Eighteen is not a number to put in the title, so the title is simply: A nanobody against a nucleotidyltransferase domain

The target is a nucleotidyltransferase domain-containing protein from a Deltaproteobacteria bacterium.

Target sequence: MIHPSVQNYLSKIKAVLQNNKVRKAYLFGSVCTENFTDKSDIDIIINFQEGLDPLTRGDLWWNVYFSLEYMLKHTIDVLTENSLDNPYLKKELERTMQEIL

Starting nanobody, numbered sequentially along the chain: QVQLQESGGGLVQAGGSLRLSCAASGSTTIPNLMGWYRQAPGKEREFVAGILLVGATKYADSVKGRFTISRDNDTVYLQMNSLKPEDTAVYYCAASLRAYTSRGRLFDYWGQGTQVTVSS

Predicted structure:
Amino acid sequence: MIHPSVQNYLSKIKAVLQNNKVRKAYLFGSVCTENFTDKSDIDIIINFQEGLDPLTRGDLWWNVYFSLEYMLKHTIDVLTENSLDNPYLKKELERTMQEIL
Amino acid sequence: QVQLQESGGGLVQAGGSLRLSCAASGSTTIPNLMGWYRQAPGKEREFVAGILLVGATKYADSVKGRFTISRDNDTVYLQMNSLKPEDTAVYYCAASLRAYTSRGRLFDYWGQGTQVTVSS
């Protein structure tokens, strides 16, 4: 489940992601629980379309980060799958992850 | 542990230019993310510019077109042109070893800051 306060923004979040060549995305952490508050981070993992060069992915990552921060007024954690080398983070993903795109 | 050392601050007249530099040391890993924040008296620290190791850049709207961020591996630069009195602040160099945010923040390491003063 996704906390109702963020659920209302999902169509706008998806639009930002699609406009920045994101092919899959997942919310995880407190935003996927009843414990989410105004002070909680919003945790998102994104996978870009294949075949993008590193400079283009960097530009798109910047755009996603600042667009979501501006829209949601929360502190935002934006990760990519190839940034995930922490096994404790990987376990949290498996517990709470919710596909949104 | 990464240590950041800024240089290049000072006093300049409005319309002038300054170039800030910041070198990262203390790690065998080149920081993936480097950038600049600033804090004016009585205000919160605000993002100015960031640059990824791959070269992708981001600027605050207030400095777009006037400031240019660049880097050479573990050294980041901020070229500040067309300076305004509103740009007066302490400028902080910042870095992260990774290209993603953690706990809602872009940067894990901070310099001590360098003063930029723009007189009218």

All structures and outcomes here are computed, and none has been measured in an experiment.

1. Problem: The binder's Leu106, in CDR3, rests against Trp61, Trp62 and Tyr65 on a target helix. Is the p.Leu106Gly variant expected to bind the target worse? Solution: Yes, worse. The model cannot place this variant reliably. Glycine has no side chain, so it probably leaves those aromatic rings without a hydrophobic partner. The starting design remains the running best.

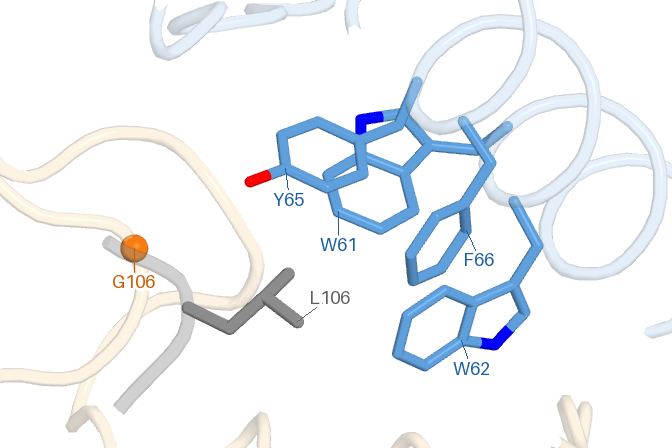
The p.Leu106Gly swap beside target Trp61, Trp62, Tyr65 and Phe66, with the old side chain gray, the new one orange and target residues blue. Throughout, dashed lines are the polar contacts of just the one model drawn; the description keeps to bonds found in a majority of the models.

2. Problem: In the binder's CDR2, Ile51 grazes target Trp62, while Lys58 lies against Trp62 and Phe66. Binder Ala56 sits on target Gly58 and Asp59 and makes a backbone hydrogen bond to Trp62. How do p.Ile51Phe, p.Ala56Arg and p.Lys58Met together change affinity? Solution: They are predicted to lower it sharply. No dependable binding geometry emerges. Arginine may be too large to fit so close to the helix, though any of the swaps could be responsible.

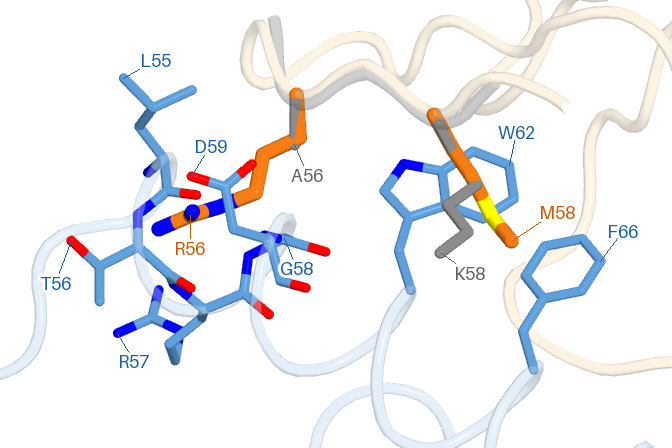
The p.Ala56Arg and p.Lys58Met swaps laid onto the earlier design's pose, near target Gly58, Asp59, Trp62 and Phe66.

3. Problem: Binder Gly50 brushes target Trp62, binder Leu52 covers target Gly58 and Trp62, and Ala56 sits on the same helix. Would adopting p.Gly50Arg, p.Leu52Arg and p.Ala56Gln improve our hit? Solution: No, the prediction is a large setback. The variant's placement is uncertain. Long polar side chains plausibly crowd this largely nonpolar patch, and burying their ends would cost them their contact with water.

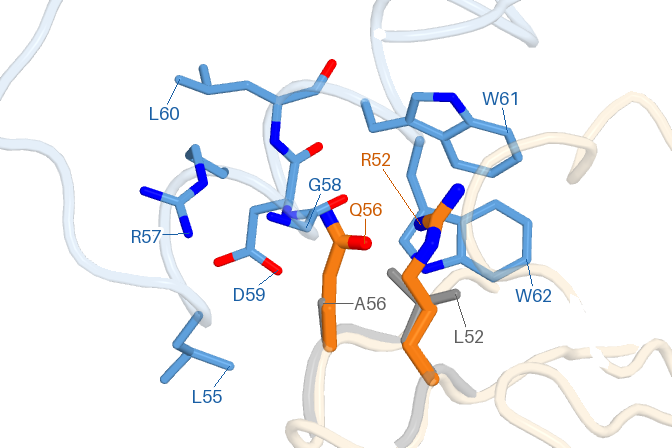
The p.Ala56Gln and p.Leu52Arg swaps laid onto the earlier design's pose, near target Gly58, Asp59, Trp61 and Trp62.

4. Problem: Binder Ala56 touches target Gly58 and Asp59, and its backbone bonds to Trp62. If p.Ala56Gly alone were adopted, would it be worth keeping? Solution: No, predicted binding declines steeply. The model finds no convincing complex. Glycine could still make the backbone bond, so the likelier cause is the missing methyl group or a looser loop.

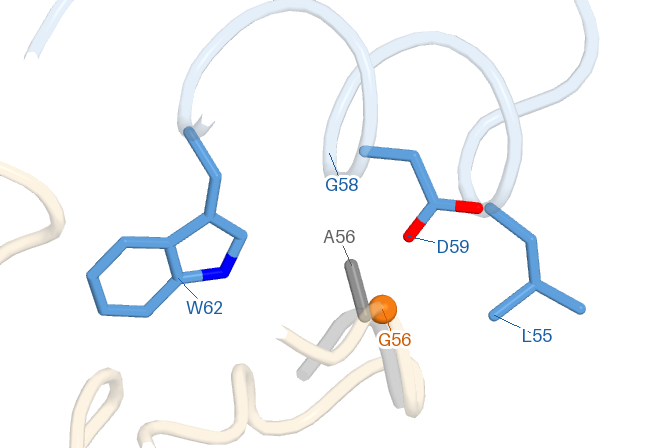
The p.Ala56Gly swap with target Leu55, Gly58, Asp59 and Trp62.

5. Problem: Binder Leu52 covers target Gly58 and Trp62. In CDR3, Arg98 has no lasting contact with the target, and Ser102 skims target Asp77. Evaluate p.Leu52Met, p.Arg98Asn and p.Ser102Asn together: better binder, worse binder, or equivalent? Solution: A better binder, by prediction, and the new running best. Met52 keeps leucine's contacts and also reaches target Trp61. Asn98 stays off the interface, and Asn102 still only skims Asp77. Methionine's flexible reach is an appealing explanation, but this variant does not isolate it.

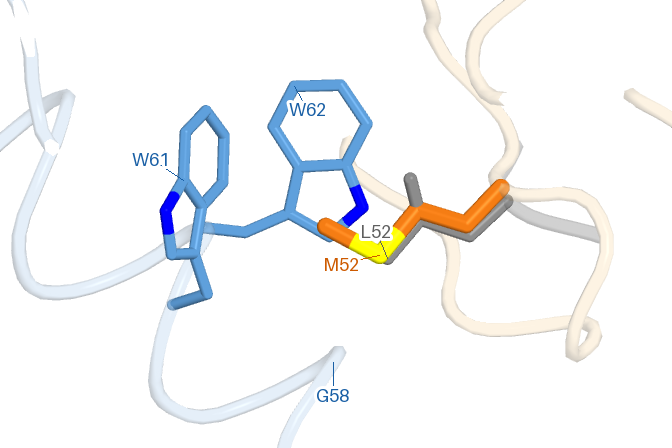
The p.Leu52Met swap with target Gly58, Trp61 and Trp62.

6. Problem: The binder's CDR2 makes several glancing contacts: Gly50 with target Trp62, Gly55 with target Leu55, and Thr57 with target Asp59 and Trp62. Is the variant with p.Gly50Trp, p.Gly55Trp and p.Thr57Trp expected to bind worse? Solution: Yes, far worse. It cannot be docked with any certainty. A light contact need not mean spare room, and these indole rings probably overfill the site or distort the loop.

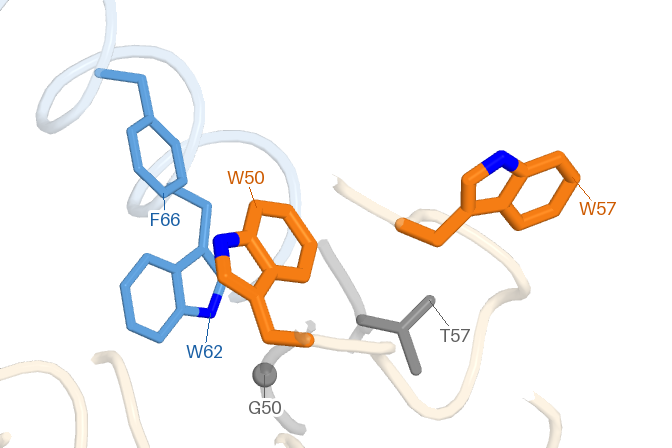
The p.Gly50Trp and p.Thr57Trp swaps with target Trp62 and Phe66.

7. Problem: Binder Ala56 nestles against target Gly58 and Asp59 and bonds to Trp62. Binder Asn102 grazes Asp77 on a target strand, and the backbone of binder Gly104 hydrogen-bonds to that aspartate. How do p.Ala56Tyr, p.Asn102His and p.Gly104Lys change affinity? Solution: They probably lower it greatly. The predicted complex is unreliable. Lysine near an aspartate looks attractive, but replacing glycine may disturb the backbone, and tyrosine may not fit at 56. The causes cannot be separated.

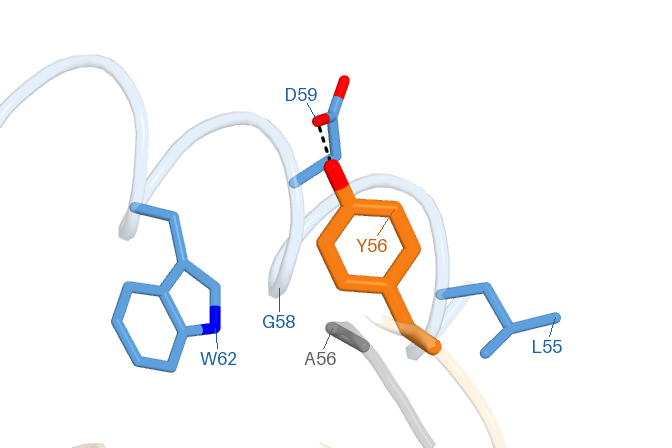
The p.Ala56Tyr swap with target Leu55, Gly58, Asp59 and Trp62.

8. Problem: The binder's Leu33, in CDR1, leans on target Trp62. Would exchanging the running best for the p.Leu33Ser variant improve our hit? Solution: No, it is a predicted setback. Ser33 makes no consistent contact with the target, presumably because it is too short to reach the ring. Binder Arg103 gains a backbone hydrogen bond to target Asp77, which does not make up the loss.

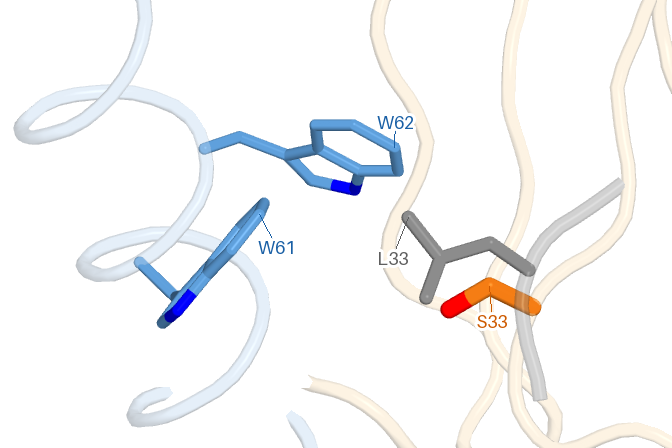
The p.Leu33Ser swap with target Trp61 and Trp62.

9. Problem: Binder Asn102 only brushes target Asp77. If p.Asn102Ser were adopted, restoring the original residue, would it be worth keeping? Solution: Not especially; predicted binding hardly changes, and the running best keeps Asn102. Serine brushes Asp77 just as lightly. This suggests that the gain in variant 5 comes from Met52, Asn98 or both.

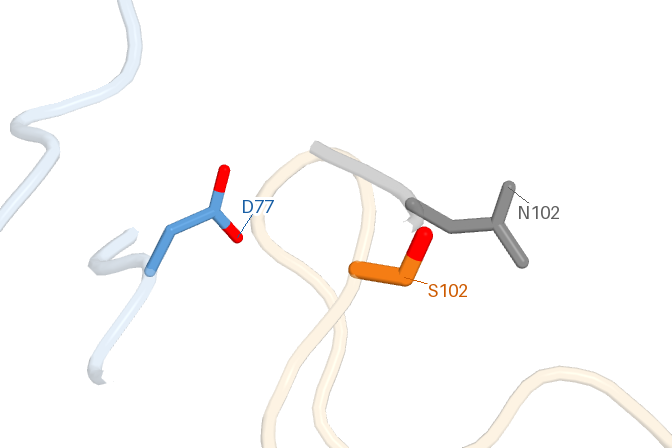
The p.Asn102Ser swap with target Asp77.

10. Problem: In the running best, binder Leu106 touches target Trp61, Trp62, Tyr65 and Phe66. Evaluate p.Leu106Ile: better binder, worse binder, or equivalent? Solution: A worse binder, in the model. Ile106 loses target Trp61, as does binder Tyr100. Binder Thr101 picks up target Trp61 and Tyr65 and a hydrogen bond to the Ile76 backbone, without rescuing the result. Isoleucine branches closer to the backbone than leucine, so shape seems to matter here as well as hydrophobicity.

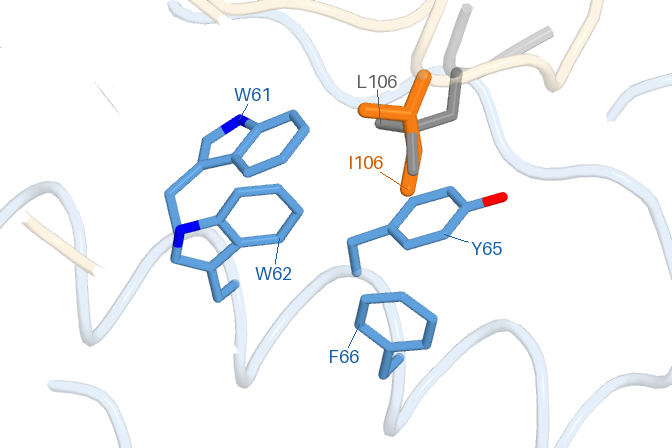
The p.Leu106Ile swap with target Trp61, Trp62, Tyr65 and Phe66.

11. Problem: Binder Gly55, in CDR2, lightly touches target Leu55. Is the p.Gly55Ile variant expected to bind worse? Solution: Yes, much worse. The model no longer settles on a binding arrangement. Isoleucine might seem a natural partner for leucine, but the loop may need a backbone shape that glycine adopts easily, or there may be no room for a large side chain.

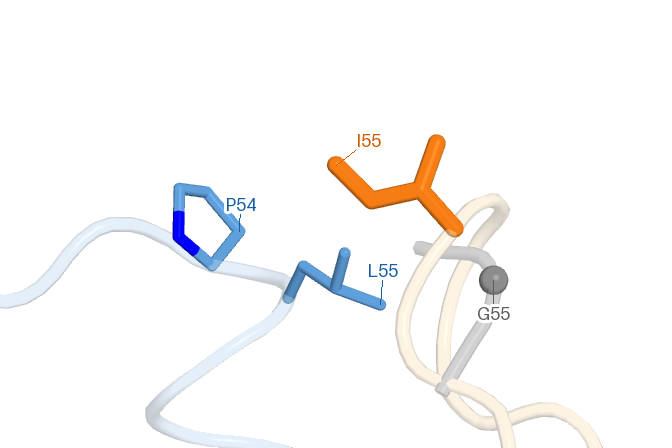
The p.Gly55Ile swap with target Pro54 and Leu55.

12. Problem: Binder Ile51 and Gly55 graze target Trp62 and Leu55 respectively, and binder Gly104 makes its backbone bond to target Asp77. How do p.Ile51Pro, p.Gly55Tyr and p.Gly104Arg change affinity? Solution: They are expected to lower it drastically. No trustworthy placement is found. Losing Gly55 could be enough, given variant 11, but proline's rigid backbone and the loss of Gly104 may also contribute.

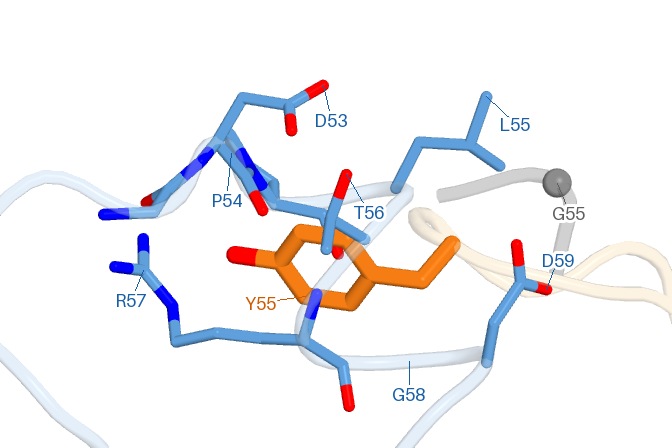
The p.Gly55Tyr swap laid onto the earlier design's pose, near target Pro54, Leu55, Gly58 and Asp59.

13. Problem: The binder's Phe107, in CDR3, makes only marginal contact with target Trp62. Would moving to the p.Phe107Leu variant improve our hit? Solution: No, the model shows a severe setback. The complex becomes poorly defined, which so faint a contact does not explain. Perhaps the ring supports CDR3 from within the nanobody and holds neighboring Leu106 in place.

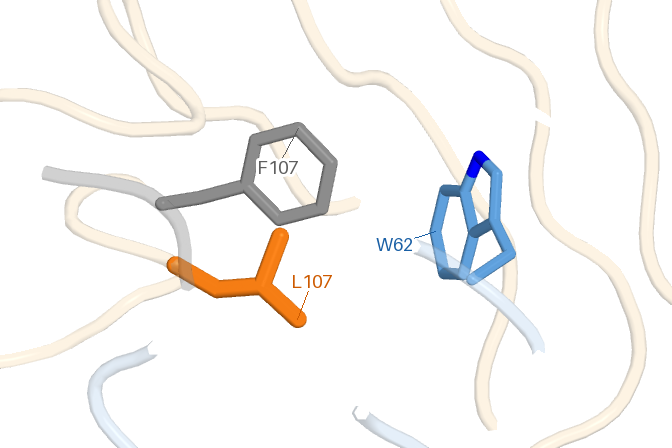
The p.Phe107Leu swap with target Trp62.

14. Problem: Binder Tyr100 lies against target Trp61 and Leu79, while binder Ile51 and Phe107 skim target Trp62. If p.Ile51Val, p.Tyr100Trp and p.Phe107Tyr were adopted, would they be worth keeping? Solution: No, predicted binding declines. Val51 and Tyr107 still skim Trp62. Trp100 loses target Trp61 and merely grazes Leu79, Thr80, Ser83 and Asn86. The larger ring may seat poorly, although the other swaps are not ruled out.

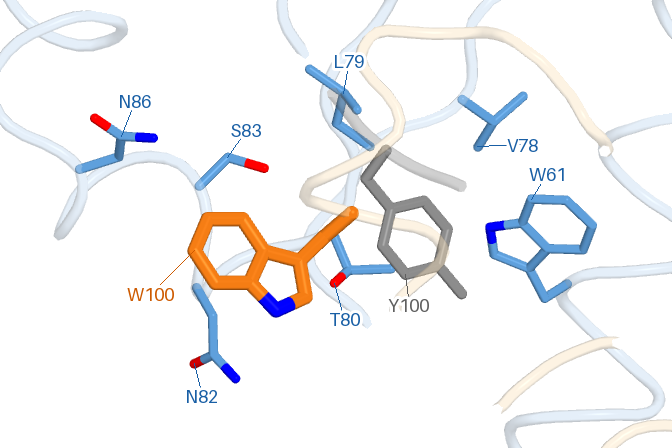
The p.Tyr100Trp swap with target Trp61, Leu79, Thr80, Ser83 and Asn86.

15. Problem: Binder Met52 covers target Gly58, Trp61 and Trp62, binder Lys58 lies along target Trp62 and Phe66, and Leu106 touches all these rings plus Tyr65. Evaluate p.Met52Gln, p.Lys58Met and p.Leu106Trp together: better binder, worse binder, or equivalent? Solution: A far worse binder, as computed. Its position on the target is unresolved. Several central contacts change at once, and polarity at 52, lost charge at 58 or bulk at 106 could each be to blame.

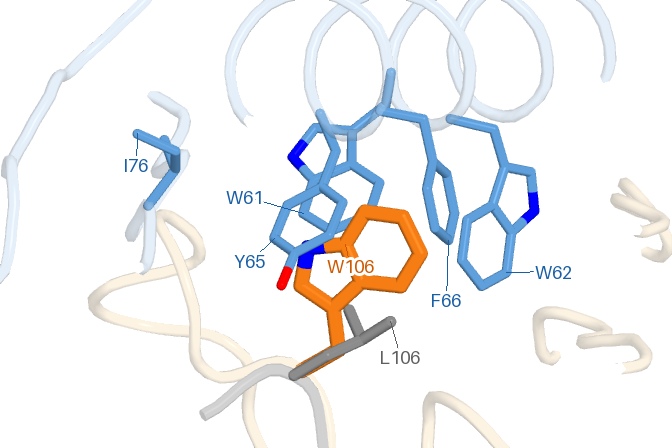
The p.Leu106Trp swap laid onto the earlier design's pose, near target Trp61, Trp62, Tyr65 and Phe66.

16. Problem: Binder Leu33 rests on target Trp62. Is the p.Leu33Lys variant expected to bind worse? Solution: No, far better, and it becomes the running best. Lys33 keeps the Trp62 contact, and binder Thr101 now settles against target Trp61, Tyr65 and Asp77. Unlike serine, lysine has a long hydrocarbon stem to lay along the ring, and its charge may interact favorably with the aromatic face. That remains an inference, and since Thr101 also gains contacts in variant 10, those alone probably do not explain the improvement.

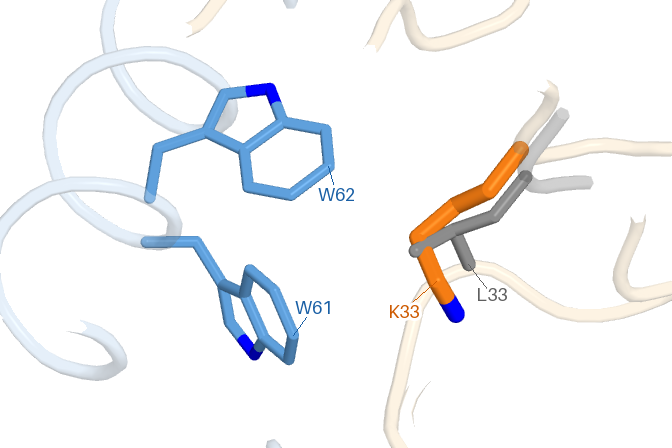
The p.Leu33Lys swap with target Trp61 and Trp62.

17. Problem: Binder Lys33 lies on target Trp62, binder Val54 meets target Pro54, and binder Gly55 brushes target Leu55. How do p.Lys33Ile, p.Val54Lys and p.Gly55Met change affinity? Solution: They probably lower it substantially. The model cannot position the variant with confidence. It gives up the helpful lysine, puts a charge beside a nonpolar proline and again replaces Gly55, and any of these might hurt.

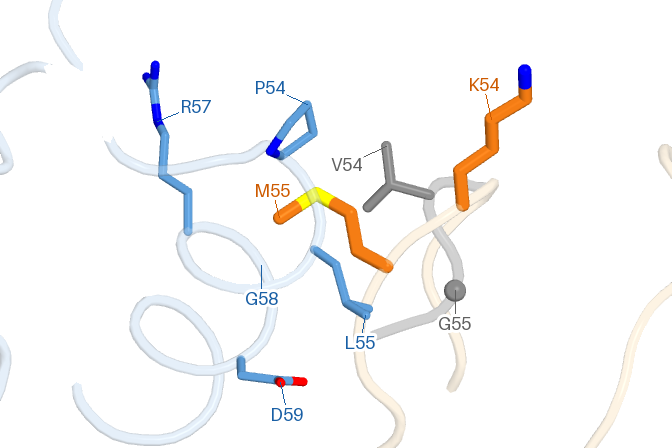
The p.Val54Lys and p.Gly55Met swaps laid onto the earlier design's pose, near target Pro54, Leu55, Gly58 and Asp59.

18. Problem: Binder Ile51 grazes target Trp62, binder Ala56 sits on target Gly58 and Asp59 with its backbone bond to Trp62, and Leu106 lies among the target's aromatic rings. Would adopting p.Ile51Ala, p.Ala56Val and p.Leu106Asp improve our hit? Solution: No, a major setback is predicted. No credible complex forms in the model. Burying aspartate among aromatic rings is probably costly, and valine may crowd position 56, but neither swap is tested alone.

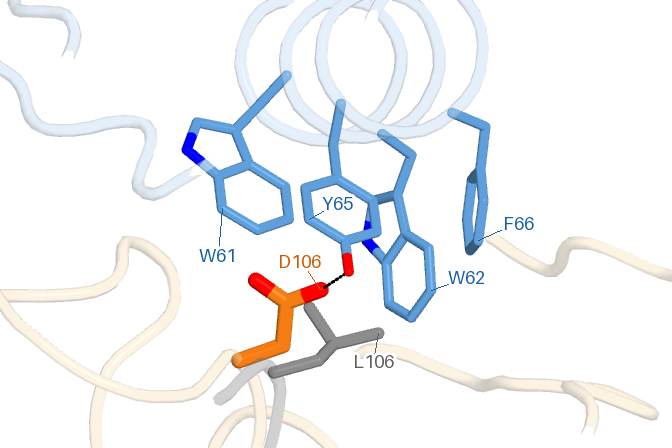
The p.Leu106Asp swap with target Trp61, Trp62, Tyr65 and Phe66.

The overall best is variant 16, which carries p.Leu33Lys, p.Leu52Met, p.Arg98Asn and p.Ser102Asn. It is predicted to bind far better than the starting design, with moderate confidence in its modelled interface.

Final sequence: QVQLQESGGGLVQAGGSLRLSCAASGSTTIPNKMGWYRQAPGKEREFVAGIMLVGATKYADSVKGRFTISRDNDTVYLQMNSLKPEDTAVYYCAASLNAYTNRGRLFDYWGQGTQVTVSS

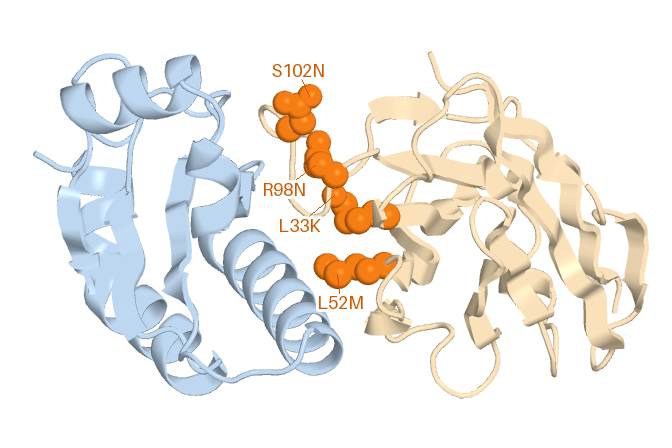
The whole final complex, with the target pale blue, the binder pale orange and the side chains that differ from the start as orange spheres.

What does this target want from a binder? The predictions favor close coverage of its aromatic helix face, Trp61, Trp62, Tyr65 and Phe66, with Trp62 at the center. On the binder, they favor lysine at 33 and leucine at 106, where even isoleucine falls short. Flexible, nonpolar Met52 reaches both tryptophans, though its benefit is not separated from that of Asn98. Binder Lys58 and framework Phe47 cover target Phe66, and binder Val54 meets target Pro54. In CDR3, Tyr100 spans target Trp61 and Leu79, while Thr101 touches Trp61 and Tyr65 and hydrogen-bonds to Asp77 and the Val78 backbone. These supporting residues are suggested by their contacts, as none is tested alone.

The predictions also favor keeping binder Gly55, Ala56 and Phe107, where single swaps are very costly, while position 102 accepts serine or asparagine. They disfavor shortening the side chain at 33, stripping it at 106, and loading CDR2 with bulky residues.